A phenylalanine lies among lysines and a glutamine on the helical side of this site, a hydrophobic patch on a surface rich in charge. Nearby, acidic loops border strands studded with arginines. The target is an exosome subunit from Thermoplasmata, possibly just one domain of it, and the binder is a helical miniprotein of 76 residues. All structures here are models, so every effect on binding is a prediction and none is a measurement.

Target sequence: MNRSFSSLNARAICHSTEDIEKVRQSMLNALGEIELHVSVAKGHHGNPMEIIEARTEKMREIDGVFKKMQAEDLEAIDRTIESRIDDACNLFLRLSKQDAFHEIIRLATDDDAIAIRIKIRAYPAKRENAIAQAREYLATAQDKLSSA

Starting binder sequence: MSEEERELVRQLEIAERIDDDDDPSVDGFLELASPSVAETVRSLPPAEQRREVRALRRANRADELAWARRALAASR

Predicted starting complex, target first:
Amino acid sequence: MNRSFSSLNARAICHSTEDIEKVRQSMLNALGEIELHVSVAKGHHGNPMEIIEARTEKMREIDGVFKKMQAEDLEAIDRTIESRIDDACNLFLRLSKQDAFHEIIRLATDDDAIAIRIKIRAYPAKRENAIAQAREYLATAQDKLSSA
Amino acid sequence: MSEEERELVRQLEIAERIDDDDDPSVDGFLELASPSVAETVRSLPPAEQRREVRALRRANRADELAWARRALAASR
Repeated sequence: MNRSFSSLNARAICHSTEDIEKVRQSMLNALGEIELHVSVAKGHHGNPMEIIEARTEKMREIDGVFKKMQAEDLEAIDRTIESRIDDACNLFLRLSKQDAFHEIIRLATDDDAIAIRIKIRAYPAKRENAIAQAREYLATAQDKLSSA
Repeated sequence: MSEEERELVRQLEIAERIDDDDDPSVDGFLELASPSVAETVRSLPPAEQRREVRALRRANRADELAWARRALAASR
């Protein structure tokens, strides 16, 4: 299997208004059964927040995120791919916390999301090569979705 | 710049673009809410429910931005 990505990091915030178990479930629904690490932080008004983080280097787990996505969102990522990849070959995605709680994996429309950062394997490690690699990956992912 | 710094910078850039006046659904906001917050909001008349959710969402966004800015500063 061609290994397009070397790692995925995910982060979500559980605000003081939110139920930690529901936000954890949103993360698990998007990422699969993955170990979650929780730390406590304080916000602007001193309200406690919990920062939920996950990391994997297993390509199958990273593939699993894309396999759960909707065809229209994969197309949207492809259409906007240049704005999502930085010069360190990171791909940035943001998934809806609310939809993920209901097992619906959608790109987020607001700033309160599951933030995902994926490191792209590109040789040489330049942004233009990472963009090409990501487009190739997305083409394959879109093909698999349409033939299912 | 570290990978954490890059993620935090991107999060801040996105948050700066989002319109605070968006009117989220009360039901959507409450789907992830703690039981006490959900009970408090649901005890209000409908117009007040929407106003309260907007205020809570605004406060949550401020908390997130403050945290992200501090985390970025600490990572440098």

Each candidate is compared with the baseline, the best design so far. Substitutions are always in the binder.

The first candidate combines I14→T and L56→F. In the baseline, I14 on helix 1 rests against the target's R94, and L56 on helix 4 against its T17. The pair ranks worse and is dropped. F56 still meets T17, but T14 has no lasting contact. The smaller, polar threonine may cover the arginine less well, though either substitution could be responsible.

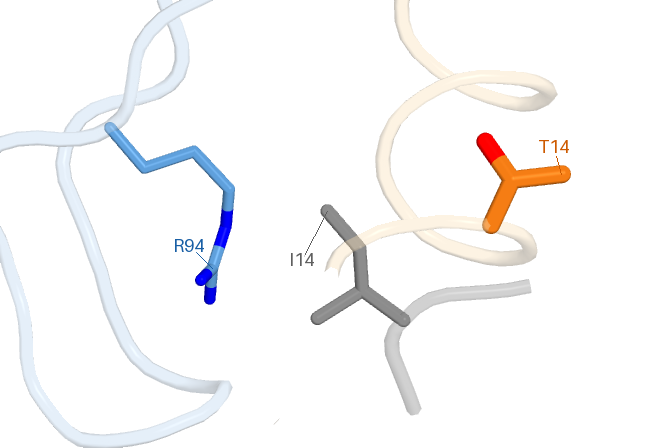
I14→T beside the target's R94, with the old side chain gray, the new one orange and target residues blue. Only one of the repeated predictions is pictured each time, with dashes for its possible hydrogen bonds; the description keeps to bonds found in a majority of the models.

Next come E3→Q and F29→M. E3, early in helix 1, hydrogen-bonds to the target's N90, lies against R117 and forms a salt bridge with K119, while F29 only grazes target T17. The modelled interaction gets much weaker. Q3 merely brushes N90, and M29 brushes target Q98. Losing a negative charge beside basic residues is the likelier cause, since F29 had little contact to lose.

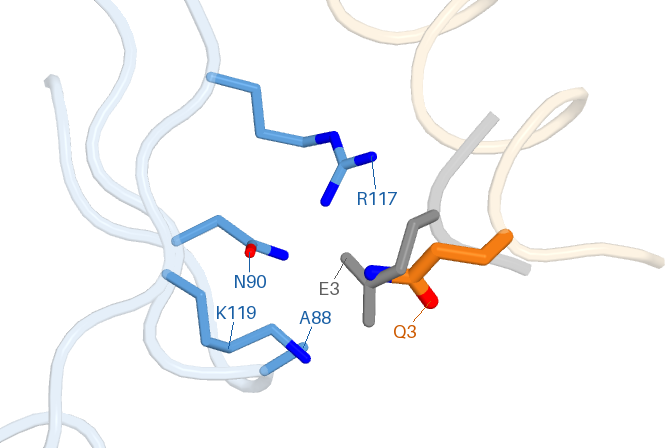
E3→Q with the target's A88, N90, R117 and K119.

E64→Q alters a helix 4 glutamate that touches the target's I13 and sits near the like charge of its D112. Predicted binding is essentially unchanged, and the baseline stays. Q64 keeps the I13 contact and hydrogen-bonds to the backbone of target D111. Contacts from binder E3 and R6 slip, perhaps offsetting any relief from repulsion.

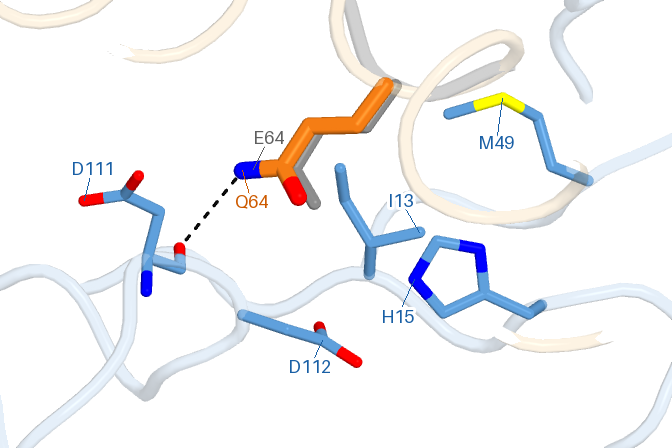
E64→Q with the target's I13, H15, D111 and D112.

In V37→T, a helix 3 valine lying against the target's T17 acquires a hydroxyl. The candidate ranks about level and is not kept. T37 preserves the contact and adds a hydrogen bond to the T17 backbone, which may only repay the cost of taking that hydroxyl out of water.

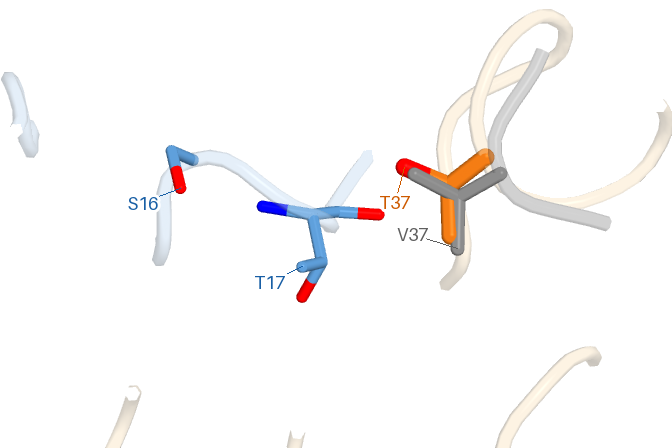
V37→T beside the target's S16 and T17.

I18→L changes the branching of a loop residue that leans on the target's D110 and D111. This is predicted to impair binding. L18 makes no persistent contact, and binder E3 loses its bonds to target N90 and K119. Leucine is as large as isoleucine, so shape seems to matter here.

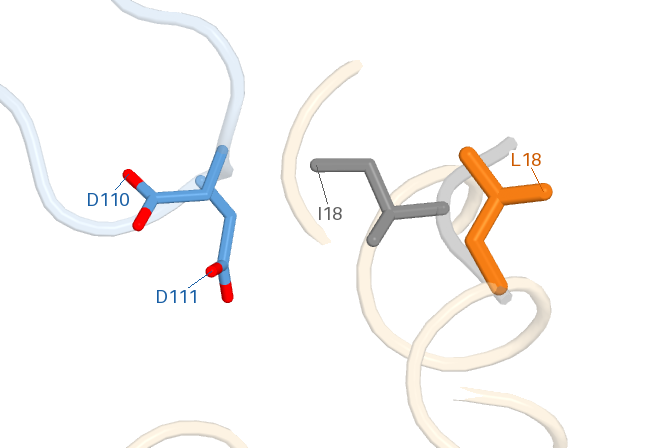
I18→L beside the target's D110 and D111.

R6→L and E64→L arrive together. R6 on helix 1 forms salt bridges with the target's D86 and D87 and touches A88; E64 lies against target I13. The result is inferior by the score. L64 touches target I13 and H15, whereas L6 loses hold of the acidic loop. Since removing the charge at 64 made little difference earlier, suspicion falls mainly on the missing arginine.

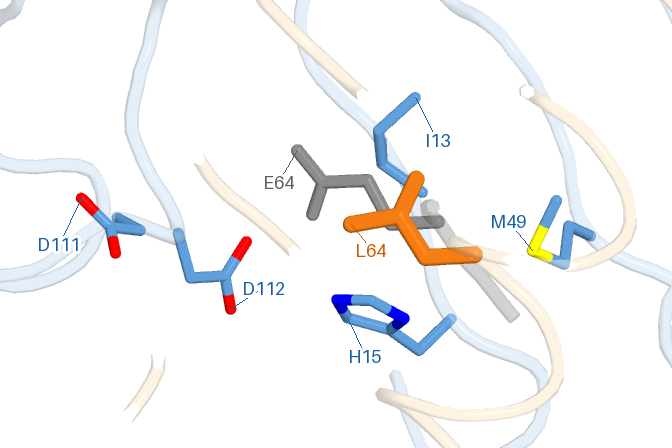
E64→L with the target's I13, H15, D111 and D112.

Another candidate pairs E4→R with S34→F. E4 on helix 1 makes a salt bridge with the target's R11 and lies near its E53, and the loop residue S34 shares a backbone hydrogen bond with target T17. Predicted binding is sharply reduced. The model finds no reliable placement for the binder, so there are no contacts to interpret. Repulsion from R11 and crowding by the phenyl ring are both conceivable.

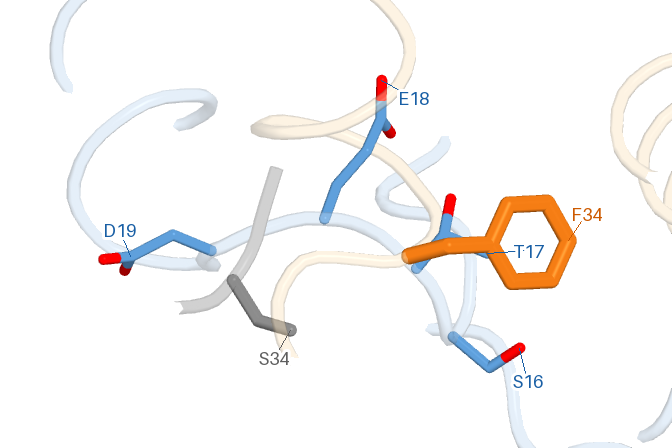
S34→F laid onto the baseline's pose, with the target's S16, T17, E18 and D19.

W67→Q replaces a helix 4 tryptophan that spreads across the target's R11, I13, A41, M49 and I51. The modelled interaction gets weaker. Q67 still reaches A41, M49 and I51, but lets go of R11 and I13. A narrow polar side chain probably cannot bury this broad, mostly hydrophobic patch as an indole does.

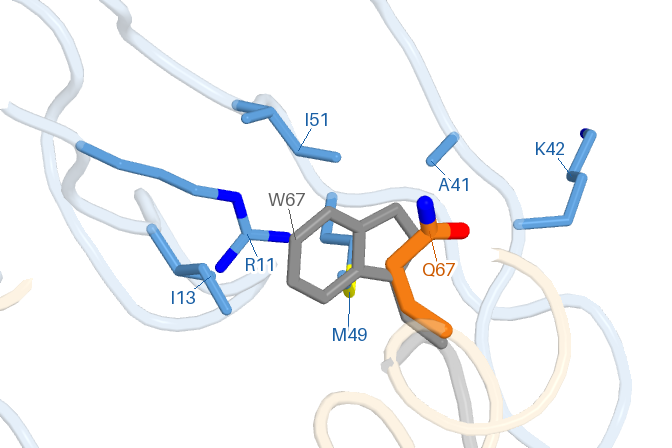
W67→Q with the target's R11, I13, A41, M49 and I51.

Q11→S is tried with L32→Y. The binder's Q11 hydrogen-bonds to the target's R11. L32 on helix 2 nestles among target E18, K22, K97, Q98 and F101, with its backbone bonded to that of D19. This candidate ranks far worse. S11 scarcely reaches the arginine. Y32 keeps the leucine's contacts, touches target V23, and hydrogen-bonds to S26 and the K97 backbone. Added contacts evidently guarantee nothing: the ring may strain the fit, or the shorter residue at 11 may be costly.

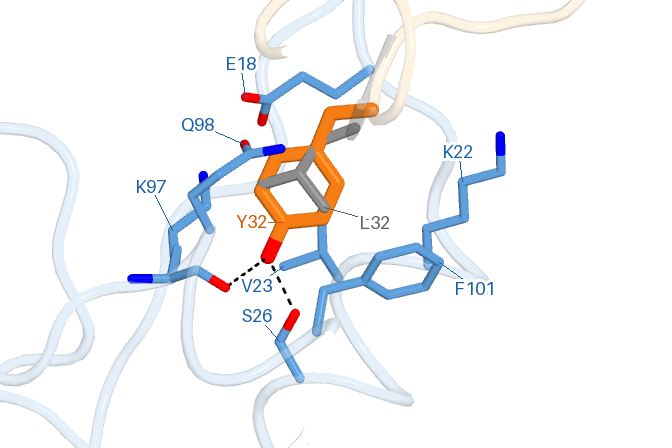
L32→Y among the target's E18, K22, V23, S26, K97, Q98 and F101.

Then come A15→R and E31→Q. A15 on helix 1 just grazes the target's D111. E31 on helix 2 touches and hydrogen-bonds to target H102, while its backbone bonds to K22. Together they are predicted to impair binding. R15 gains a salt bridge with D111, and Q31 loses the hydrogen bond to H102. Binder E3 and R6 also lose salt bridges, so helix 1 may shift, but neither substitution can be singled out.

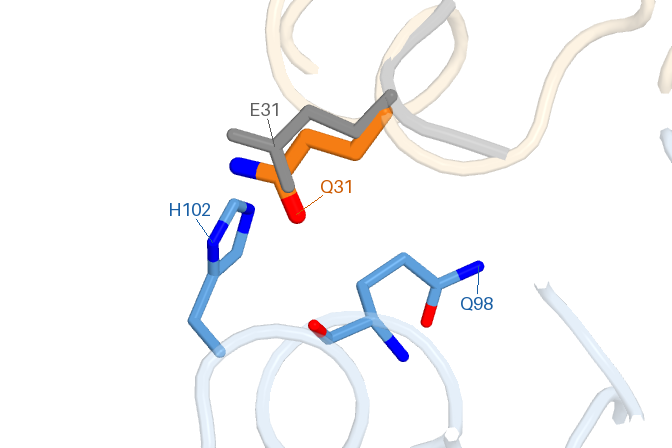
E31→Q beside the target's Q98 and H102.

E3→K reverses the charge facing the target's N90, R117 and K119, and L56→I reshapes the side chain on target T17. Predicted binding is reduced. I56 holds its contact, while K3 leaves its old partners and only skims target D86 and D87. With the glutamine result, this suggests that position 3 suits an acid, although both candidates carry a second substitution.

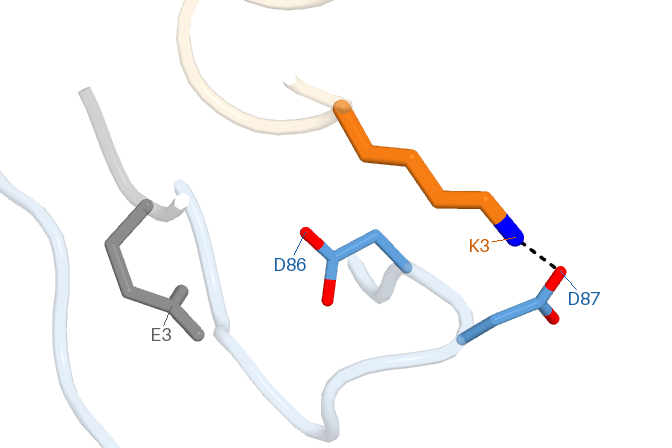
E3→K near the target's D86 and D87, with the old binder laid onto the new pose.

E31→K, on its own, reverses the charge of the glutamate bonded to the target's H102. The ranking hardly moves, so the baseline stands. K31 gives up that hydrogen bond but still touches H102 and keeps the backbone bond to target K22. The charge and side-chain hydrogen bond here appear dispensable.

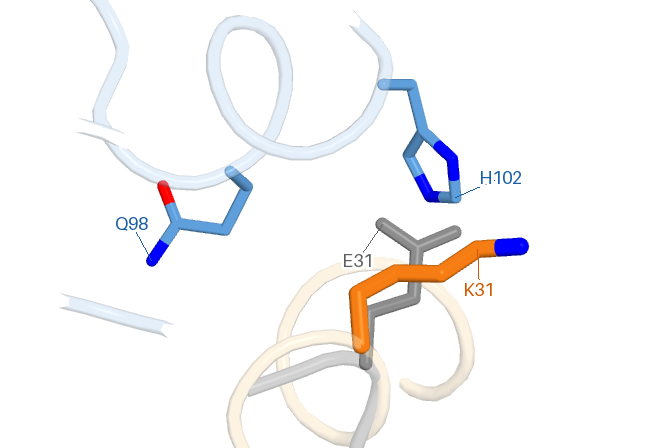
E31→K beside the target's Q98 and H102.

L32→N puts an amide in place of the leucine seated between the target's F101 and the side chains of E18, K22, K97 and Q98. The candidate is greatly inferior by the score. Only the backbone bond to target D19 survives at this position. The long side chains of lysine and glutamine offer nonpolar stems, and asparagine is probably too polar to settle against them and the phenyl ring.

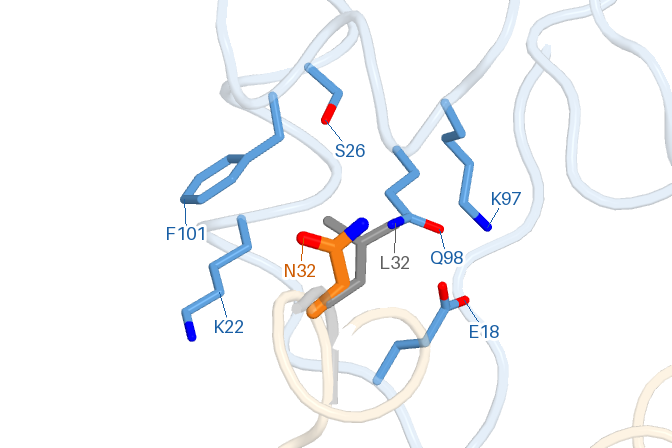
L32→N among the target's E18, K22, K97, Q98 and F101.

A62→P changes a helix 4 alanine that sits against the target's H44. It ranks far worse, and no trustworthy arrangement of the complex emerges. Proline lacks the backbone hydrogen that a helix needs, so it may distort the segment carrying the binder's D63 and W67.

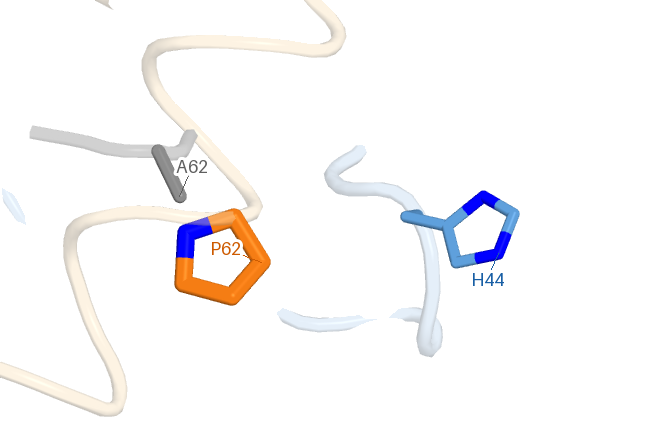
A62→P beside the target's H44.

I14→Q accompanies N60→M. I14 covers the target's R94, while N60 on helix 4 touches target H15 and hydrogen-bonds to T17. Predicted binding falls steeply. Q14 makes only a glancing contact with R94, and M60 stays on H15 without the hydrogen bond. A polar residue at 14 again coincides with a loss, but the missing bond to T17 could matter as much.

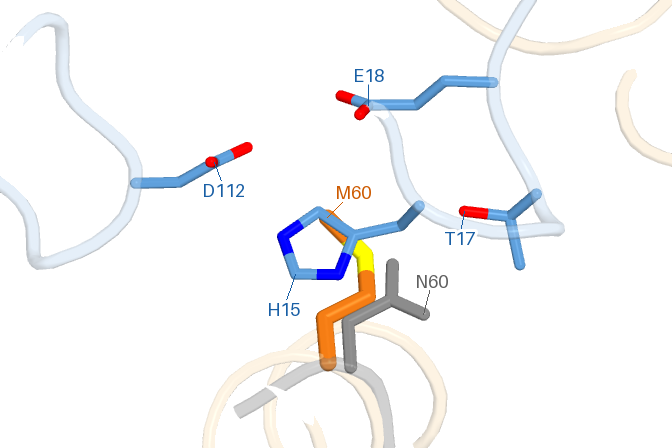
N60→M with the target's H15, T17, E18 and D112.

A33→R and P35→A change lightly engaged residues: A33, in a loop, skims the target's T17, E18, D19 and K22, and P35 in helix 3 skims D19. The modelled interaction gets weaker. R33 lies against target T17 and E18, forms salt bridges with E18 and D112, and bonds to K22 through its backbone; A35 has no stable contact. Meanwhile binder L32 loses E18 and N60 loses its bond to T17. The arginine may displace established contacts, or the proline may have stiffened this corner.

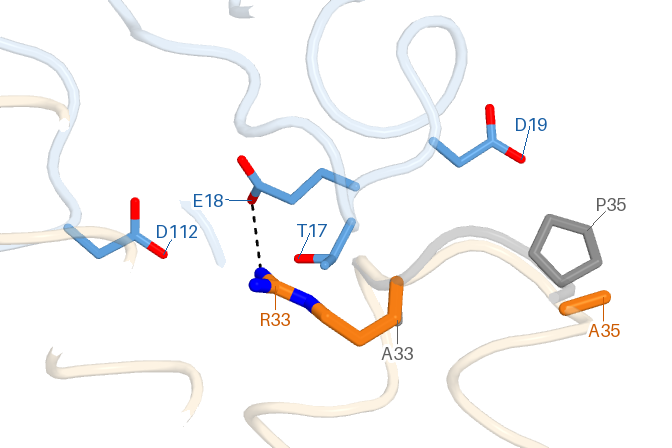
A33→R and P35→A with the target's T17, E18, D19 and D112.

A15→I enlarges the helix 1 alanine at the edge of the target's D111. This is predicted to improve binding, and the candidate becomes the baseline. I15 itself still only grazes D111, so its direct contacts do not explain the gain. Binder Q11 now hydrogen-bonds to the D111 backbone, hinting that the larger side chain adjusts how helix 1 sits.

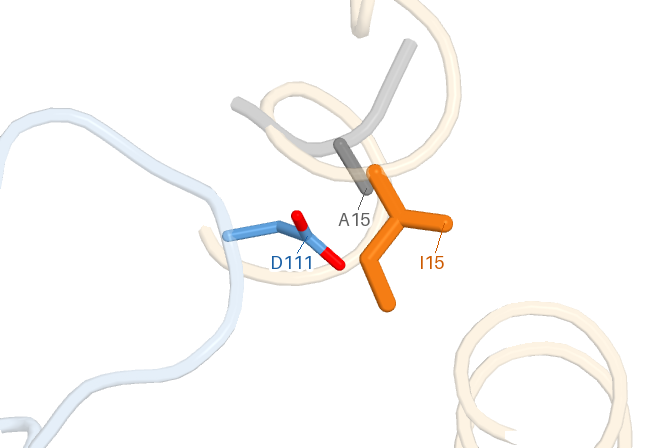
A15→I beside the target's D111.

On this baseline, A62→V adds bulk to the alanine against the target's H44. The candidate ranks worse and is set aside. V62 keeps the contact, leaving no obvious explanation at the interface. Valine, like proline, suits a helix less well than alanine does, which could account for both results.

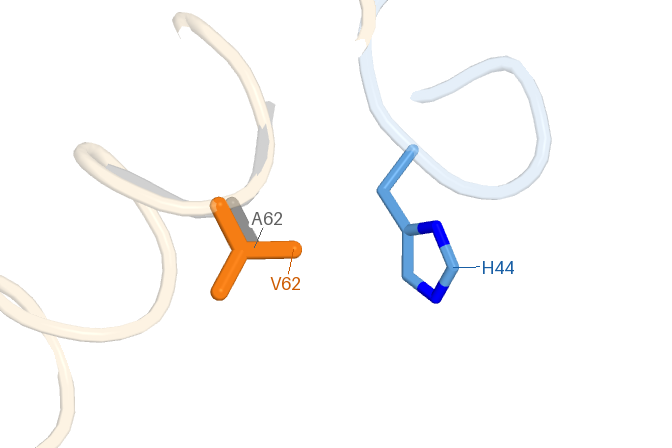
A62→V beside the target's H44.

E7→D is combined with E31→S. E7 on helix 1 forms salt bridges with the target's R11 and R117, and E31 engages target H102 by its side chain and K22 by its backbone. The pair is superior by the score, and both substitutions are carried forward. D7 gives up R11 and lies against R117, retaining that salt bridge. S31 keeps just the backbone bond. Binder A33 gains a backbone bond to target K22, and I18 regains contact with target D110. Shorter side chains may let the binder seat more comfortably, though the credit cannot be divided.

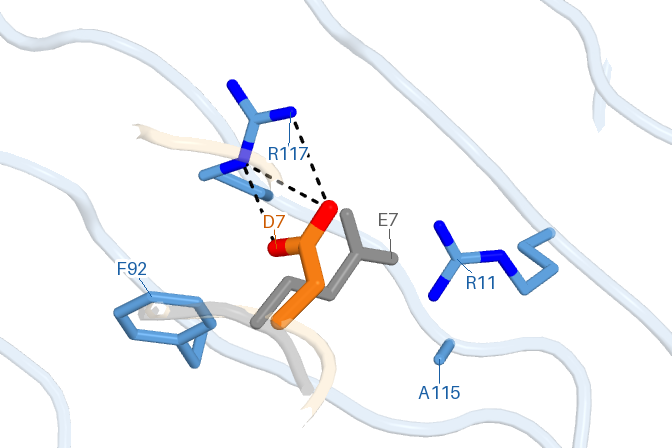
E7→D with the target's R11, F92, A115 and R117.

The best design overall carries E7→D, A15→I and E31→S. It ranks far better than the start, and its interface is predicted with confidence.

Final binder sequence: MSEEERDLVRQLEIIERIDDDDDPSVDGFLSLASPSVAETVRSLPPAEQRREVRALRRANRADELAWARRALAASR

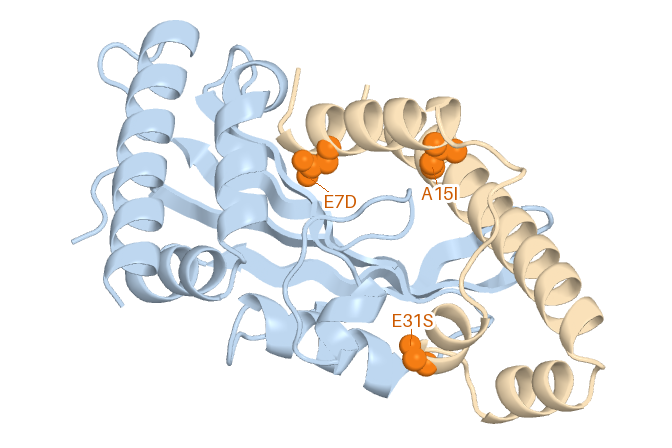
The final complex, with the target pale blue, the binder pale orange and the side chains that differ from the start as orange spheres.

For this target, the predictions favor a binder with leucine at 32, beside the target's F101, and tryptophan at 67, over its I13, M49 and I51. These positions have the clearest support from single substitutions, along with isoleucine at 18 against the target's acidic loop and alanine at 62 against its H44. Isoleucine is also favored over alanine at binder position 15, apparently for indirect reasons.

Along helix 1, the models favor complementary charges: acids at 3 and 7 facing the target's K119 and R117, and arginine at 6 facing its D86 and D87. They also point to keeping isoleucine at 14 on target R94 and asparagine at 60 bonded to target T17. All of these preferences rest on paired substitutions and are less certain. Binder positions 31, 37 and 64 look more tolerant, with the backbone bond to target K22 the constant feature at 31.

The predictions argue against small polar replacements at binder positions 32 and 67, and against proline or valine at 62. They also caution against bulky residues in the binder's 32–34 stretch, although each was tested alongside another substitution. An added salt bridge or hydrogen bond is not enough for a predicted gain, and deserves little trust when existing contacts are lost with it.